# Reading a minibinder interface, swap by swap

The target is a DUF2147 domain-containing protein from Alphaproteobacteria. Its binding site is built from strands and the loops around them, with a mix of aromatic, aliphatic and charged side chains. A 93-residue minibinder meets this surface with an N-terminal loop and several helices.

Target sequence: MKRLILAAGATLALAGMAMADPAAGTWQTEPGDTGGYLHVAIAPCGAQVCGTIKAAYDKNGAKQNDYEHAGKRMLWDMQPGGDGSYSGGQIWAPDSGKTYGSKMSLAGNTLTVKGCVAGGLICRGQAWKRVN

Starting binder: SPEGYFYPFNVFHLYEEPIVEAVDEVTSKYPEEIVKRLRENPEYEAKMEKIMDDYKKDVMAAKKAGIELTDISEYLEAIKKVMREIIAEIEAQ

Backbone model:
Amino acid sequence: MKRLILAAGATLALAGMAMADPAAGTWQTEPGDTGGYLHVAIAPCGAQVCGTIKAAYDKNGAKQNDYEHAGKRMLWDMQPGGDGSYSGGQIWAPDSGKTYGSKMSLAGNTLTVKGCVAGGLICRGQAWKRVN
Amino acid sequence: SPEGYFYPFNVFHLYEEPIVEAVDEVTSKYPEEIVKRLRENPEYEAKMEKIMDDYKKDVMAAKKAGIELTDISEYLEAIKKVMREIIAEIEAQ
Repeated sequence: MKRLILAAGATLALAGMAMADPAAGTWQTEPGDTGGYLHVAIAPCGAQVCGTIKAAYDKNGAKQNDYEHAGKRMLWDMQPGGDGSYSGGQIWAPDSGKTYGSKMSLAGNTLTVKGCVAGGLICRGQAWKRVN
Repeated sequence: SPEGYFYPFNVFHLYEEPIVEAVDEVTSKYPEEIVKRLRENPEYEAKMEKIMDDYKKDVMAAKKAGIELTDISEYLEAIKKVMREIIAEIEAQ
């Protein structure tokens, strides 16, 4: 019975500690020029937050199993601010192949993800929606 | 083809050099401390977001009309104007 009590207590503590970062999860990007979109898996990567392309979908929501960039790192070096802000990151834009400075802002189930040029002075954002 | 699944939310790859040049024209006149305060300024961010939104709307309208938006000089001048206005406010503090 000592193992069951300790395991139950450890399970509750681990469940509480399993929420490593509020931005962790799968996110749906804004649609591209074809109306297709990506799912991006965001997770802790050390003290930072990273994003990996999970899958691509066409405008009708059909998964594209031949999408070349599935599994590629898309976001990295993102530093949590502790208040839903994230800074210092980089984002790789698959359609252009260009990497930009990046920052993010989390508000509920919306993640505003920005790509920046000109030393962070010129930015454009997308609103990504949480999938899970 | 891997294209068309991620909106190039920053048309920067088409116009990045003119935008960087316009920004450098202004920032080269100021110390890095001032540029850092500009970058972090909420009013700067809000005004710049409006310029980028107006640009996006014009690009989308042109695309719907079957034409290409090729002259961005008004956005470049608006960017420089906002930068100068906010820097003047920063320096007055």

All structures and binding changes here are computed by a model, not measured. Each mutant is made from the running best and compared with it, and every swap is in the binder.

## 1. What happens with Pro2 to Met and Lys63 to Arg?

Pro2, in the binder's loop, grazes target Asp95, while Lys63 in helix 3 forms a salt bridge with target Asp33. Predicted binding is about the same, so the starting design stays. Met2 reaches target Asp66 and Tyr67 without evident benefit, and Arg63 preserves the charge pairing.

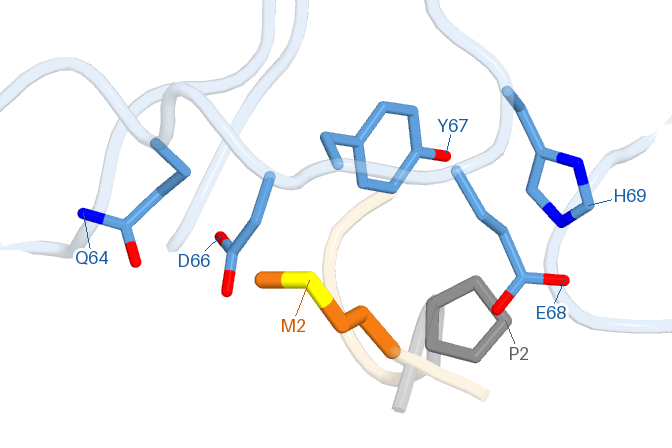
Pro2 to Met near target Asp66 and Tyr67, with the old side chain gray, the new one orange and target residues blue. The close-ups each come from a single predicted structure, whose polar contacts are dashed; only those that persist from model to model count as bonds in the text.

## 2. How does Asn10 to Tyr fare?

Asn10, in helix 1, rests against target Tyr100 and Arg124. Predicted affinity rises, and this mutant becomes the running best. The backbone of Tyr10 hydrogen-bonds to target Asp95, and that of binder Pro8 to target Arg124. The gain may come from a resettled backbone more than from the ring itself.

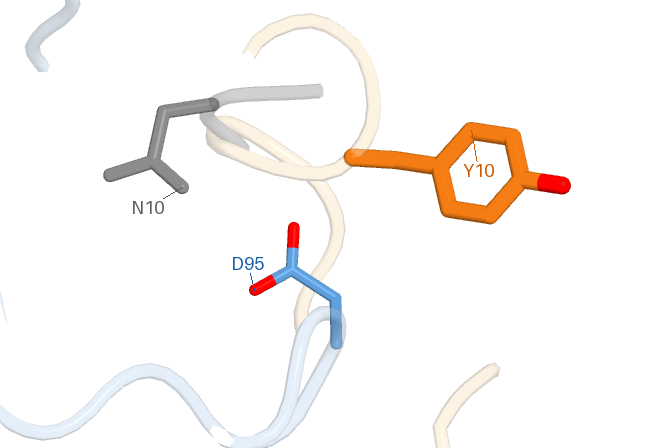
Asn10 to Tyr beside target Asp95, with the old binder laid onto the new pose.

## 3. What does Phe12 to Met do?

Phe12, also in helix 1, lies against target Tyr100, Cys116, Val117, Ile122, Cys123 and Arg124. The swap is predicted to be neutral and is not kept. Met12 retains all these neighbors except the cysteines, suggesting that a flexible hydrophobic chain can stand in for the ring.

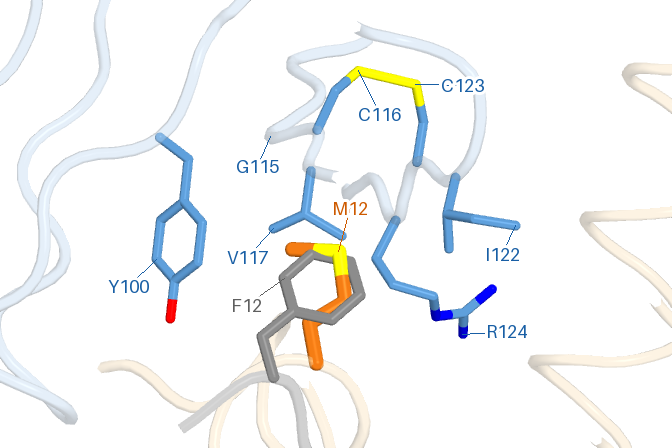
Phe12 to Met among target Tyr100, Val117, Ile122 and Arg124.

## 4. What comes of Glu3 to Tyr with Tyr5 to Gly?

In the loop, Glu3 contacts target Asp95. Tyr5 covers target Gly36, Tyr37, Leu38, Ala56, Tyr57 and Tyr67, and hydrogen-bonds to target Gln64. Predicted affinity holds level, and the running best stays. Gly5 leaves that patch, but Tyr3 settles against target Gly36, Leu38, Tyr67 and Pro94, so the new ring probably compensates for the lost one.

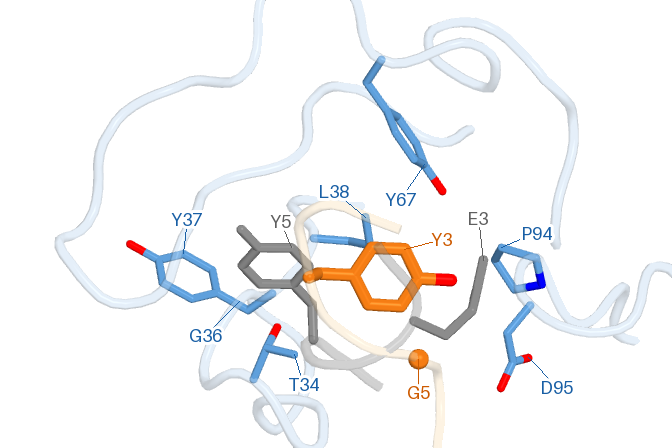
Glu3 to Tyr and Tyr5 to Gly near target Leu38, Tyr67 and Pro94, with the old binder laid onto the new pose.

## 5. How does Tyr44 to Ile compare?

Tyr44, in helix 3, leans on target Leu121 and hydrogen-bonds to its backbone. The mutant is inferior by the score and is dropped. Ile44 still touches that leucine, but its side chain cannot form a hydrogen bond, a likely cause of the decline. Binder Leu38 also loses contact with target Leu121.

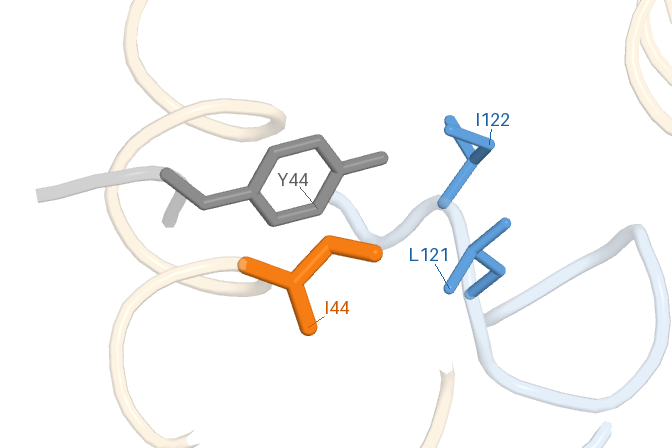
Tyr44 to Ile beside target Leu121 and Ile122.

## 6. What is the effect of Tyr5 to Phe?

Tyr5 occupies the patch around target Tyr37, Leu38, Tyr57 and Tyr67, with a hydrogen bond to target Gln64. Predicted binding is stronger, and Phe5 is carried forward. It keeps the same neighbors without the hydrogen bond. A plain ring plausibly suits this largely nonpolar patch, though the contacts do not explain the gain.

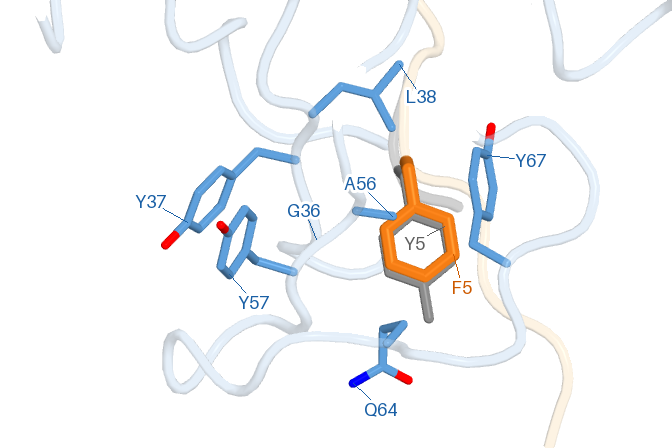
Tyr5 to Phe among target Leu38, Tyr57, Gln64 and Tyr67.

## 7. What follows from Leu38 to Ser?

The binder's Leu38, in helix 2, sits against target Leu121. Predicted affinity falls sharply, so the leucine stays. Ser38 hardly reaches its partner, and binder Arg39 loses its hydrogen bond to the backbone of target Gly119. A small polar side chain probably leaves target Leu121 poorly covered and loosens the surrounding contacts.

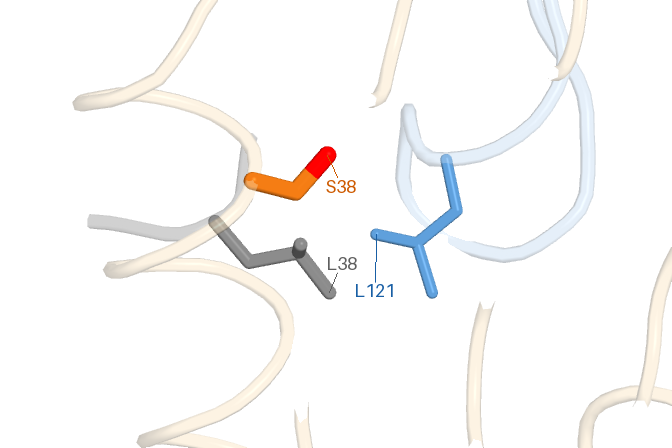
Binder Leu38 to Ser next to target Leu121.

## 8. What do Tyr7 to Asp and Lys56 to His do together?

Tyr7, in the loop, contacts target Asp33 and Asp95. Lys56, in helix 3, holds its positive charge against target Arg124. The pair is predicted to be beneficial, and both swaps join the running best.

His56 still touches that arginine and, being mostly uncharged, may relieve repulsion. Asp7 meets target Gly32 and hydrogen-bonds to the backbone of target Asp33, although this brings negative charges together. Neither swap can be credited alone.

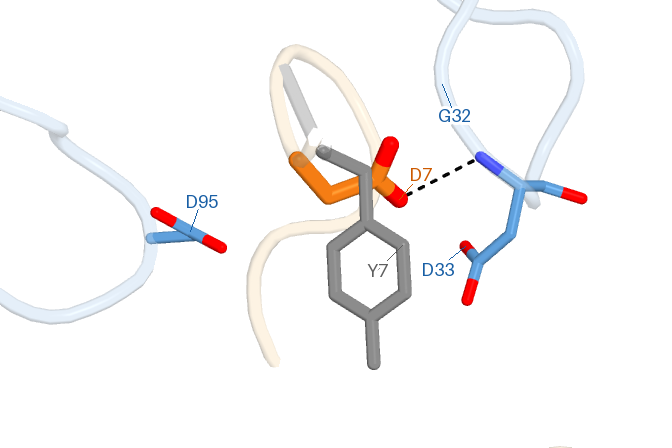
Tyr7 to Asp near target Gly32, Asp33 and Asp95.

## 9. What about Glu3 to Val with Lys64 to Ser?

Glu3 now only brushes target Thr34, and Lys64 in helix 3 touches target Asp33. The score barely moves, and neither swap is kept. Val3 remains peripheral and Ser64 has no lasting target contact, so both original side chains seem to contribute little.

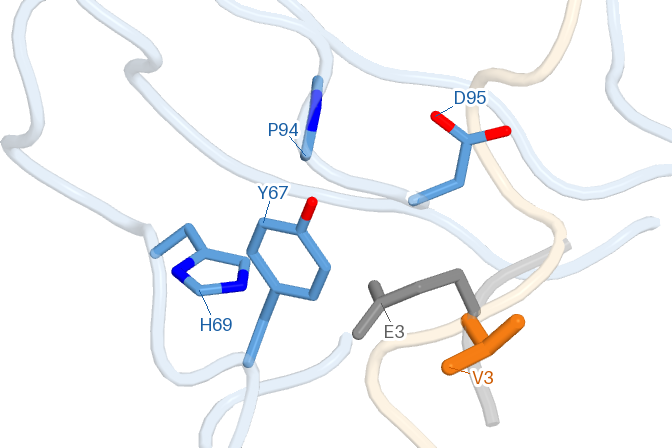
Glu3 to Val with target Tyr67, His69, Pro94 and Asp95.

## 10. How do Arg39 to Leu and Met52 to Phe fare?

Arg39, in helix 2, hydrogen-bonds to the backbone of target Gly119 and lies along target Gly120 and Leu121. Met52, in helix 3, contacts target Ile122. Predicted binding is essentially unchanged, leaving the running best in place. Leu39 loses the hydrogen bond, while Phe52 adds contact with target Arg124, including a backbone hydrogen bond. The effects may cancel, or both may be small.

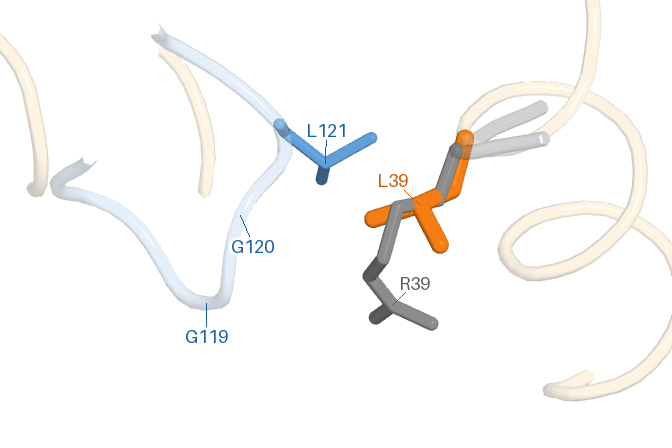
Arg39 to Leu beside target Gly119, Gly120 and Leu121.

## 11. What does Arg39 to Leu do alone?

Arg39 again starts against target Gly119, Gly120 and Leu121. On its own, the swap is predicted to be neutral and is set aside. Leu39 keeps the packing without the hydrogen bond, which suggests that this bond is dispensable and that Phe52 added little in the previous mutant.

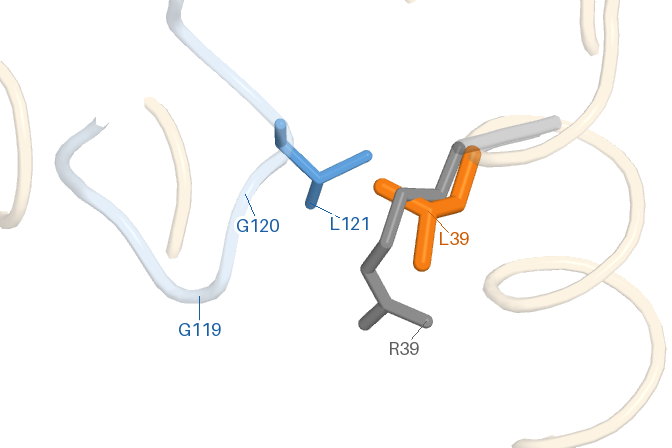
Arg39 to Leu along target residues Gly119 through Leu121.

## 12. What happens with Phe5 to Tyr and Tyr10 to Ile?

Phe5 fills the patch around target Tyr57 and Tyr67, while Tyr10 by now only skims target Asp95. Predicted affinity stays about level, and the pair is not adopted. Tyr5 covers the same patch, and Ile10 makes no consistent target contact. The ring at position 10 appears unnecessary in this setting.

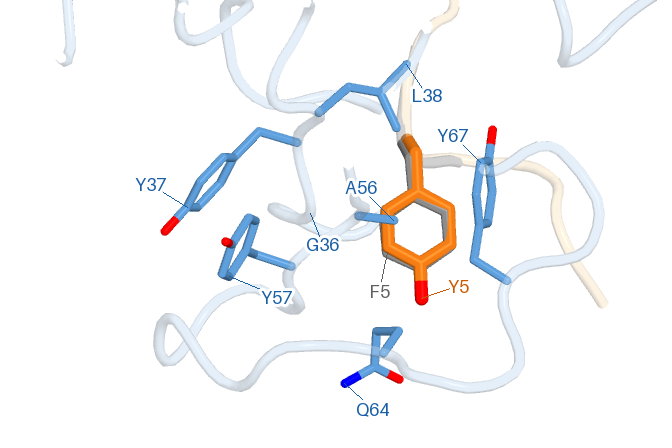
Phe5 to Tyr among target Tyr37, Leu38, Tyr57 and Tyr67.

## 13. How does Glu3 to Lys compare?

Glu3 makes only glancing contact with target Thr34. Reversing its charge leaves predicted binding much as it was, and the glutamate stays. Lys3 just grazes target Thr34 and Asp95, probably too loosely for its charge to matter.

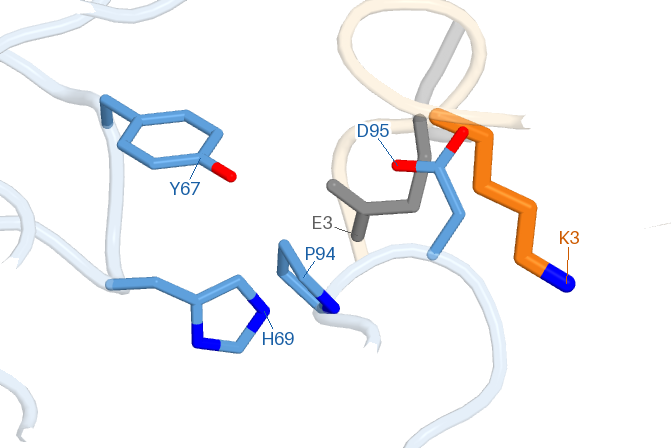
Glu3 to Lys with target Tyr67, His69, Pro94 and Asp95.

## 14. What does Phe5 to Tyr do alone?

Phe5 lies among target Tyr37, Leu38, Tyr57, Gln64 and Tyr67. The mutant is comparable by the score, so Phe5 remains. Tyr5 keeps most of the patch, loses target Tyr37 and adds a backbone-to-backbone hydrogen bond with target Gly32. Phenylalanine's earlier advantage seems to depend on the surrounding design.

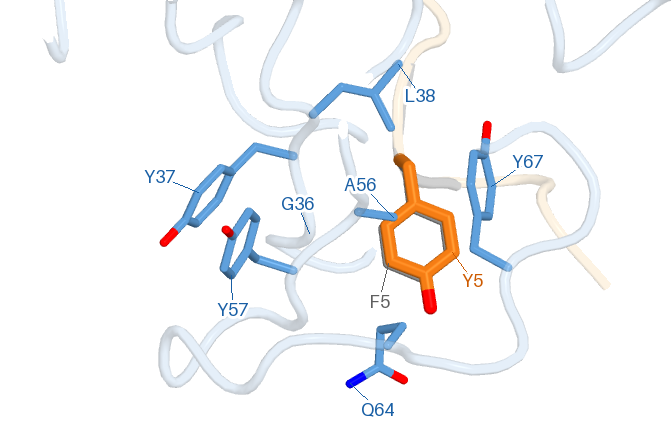
Phe5 to Tyr near target Leu38, Tyr57, Gln64 and Tyr67.

## 15. What comes of Tyr44 to Gln with Asp53 to Tyr?

In helix 3, Tyr44 touches target Leu121 and hydrogen-bonds to its backbone, while Asp53 forms a salt bridge with target Arg124. Together the swaps are predicted to be neutral, and they are not carried forward.

Gln44 preserves the hydrogen bond that isoleucine lost, supporting the idea that it matters more than the ring. Tyr53 gives up the salt bridge, though a new one between binder Glu49 and target Lys114 may compensate.

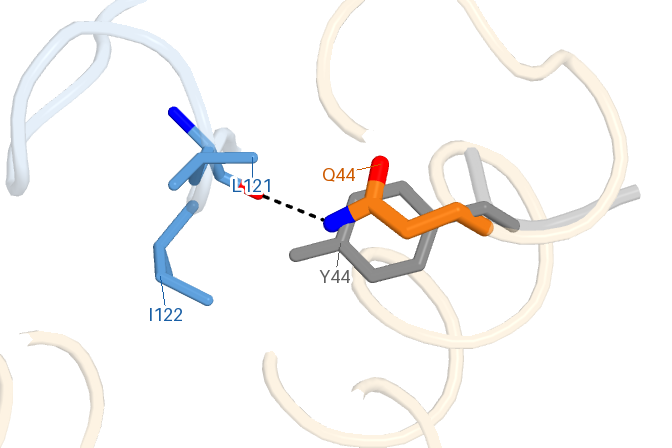
Tyr44 to Gln beside target Leu121 and Ile122.

## 16. What is the effect of Phe6 to Ile with Ile19 to Met?

Phe6, in the loop, nestles among target Thr29, Leu38, Met74, Ile91, Pro94, Gln126 and Trp128. Ile19, in helix 1, contacts target Ile122. Predicted binding is weaker, and the running best stands.

Met19 keeps its partner, but Ile6 leaves the pocket and makes only a backbone hydrogen bond to target Asp95. Binder Phe5 also slips away from target Ala56 and Tyr57. The vacated pocket is the likelier cause, although the swaps are not tested separately.

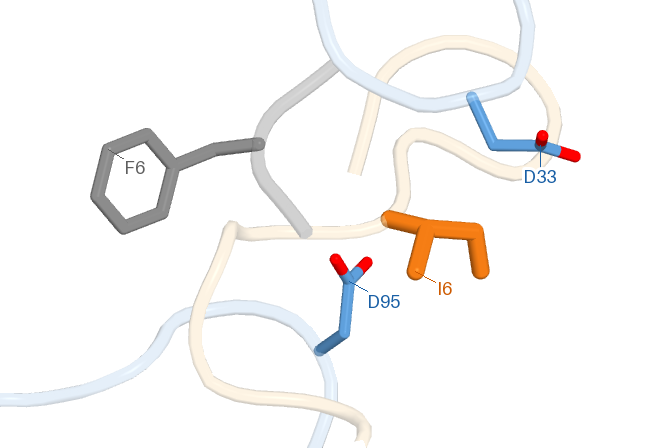
Phe6 to Ile near target Asp33 and Asp95, with the old binder laid onto the new pose.

## The overall best and what the predictions favor

Mutant 8 is the overall best, carrying Tyr5 to Phe, Tyr7 to Asp, Asn10 to Tyr and Lys56 to His. It is far superior to the start by the score, and its interface is predicted with confidence.

Final binder: SPEGFFDPFYVFHLYEEPIVEAVDEVTSKYPEEIVKRLRENPEYEAKMEKIMDDYHKDVMAAKKAGIELTDISEYLEAIKKVMREIIAEIEAQ

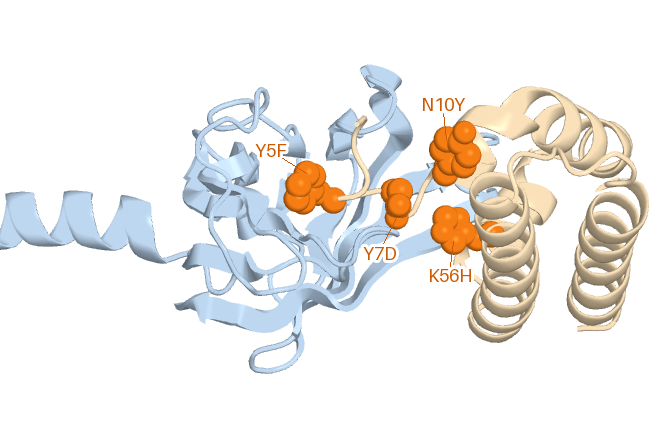
The final complex, with the target pale blue, the binder pale orange and side chains that differ from the start as orange spheres.

In the binder's loop, the predictions favor Phe6 in the pocket by target Met74 and Trp128, and another aromatic ring on the patch by target Tyr67, usually supplied by position 5. Along the helices, they favor hydrophobic cover for target Leu121 and Ile122, notably from binder Leu38 and from Phe or Met at position 12. Position 44 appears to need a side chain that can hydrogen-bond to the backbone of target Leu121.

Asp7 and His56 are favored as a pair, and Tyr over Asn at position 10, while binder positions 2, 3, 39, 63 and 64 tolerate the swaps tried. The predictions argue against a small polar residue at binder position 38, a purely aliphatic one at 44 and, more tentatively, losing the ring at 6 or placing a positive charge beside target Arg124.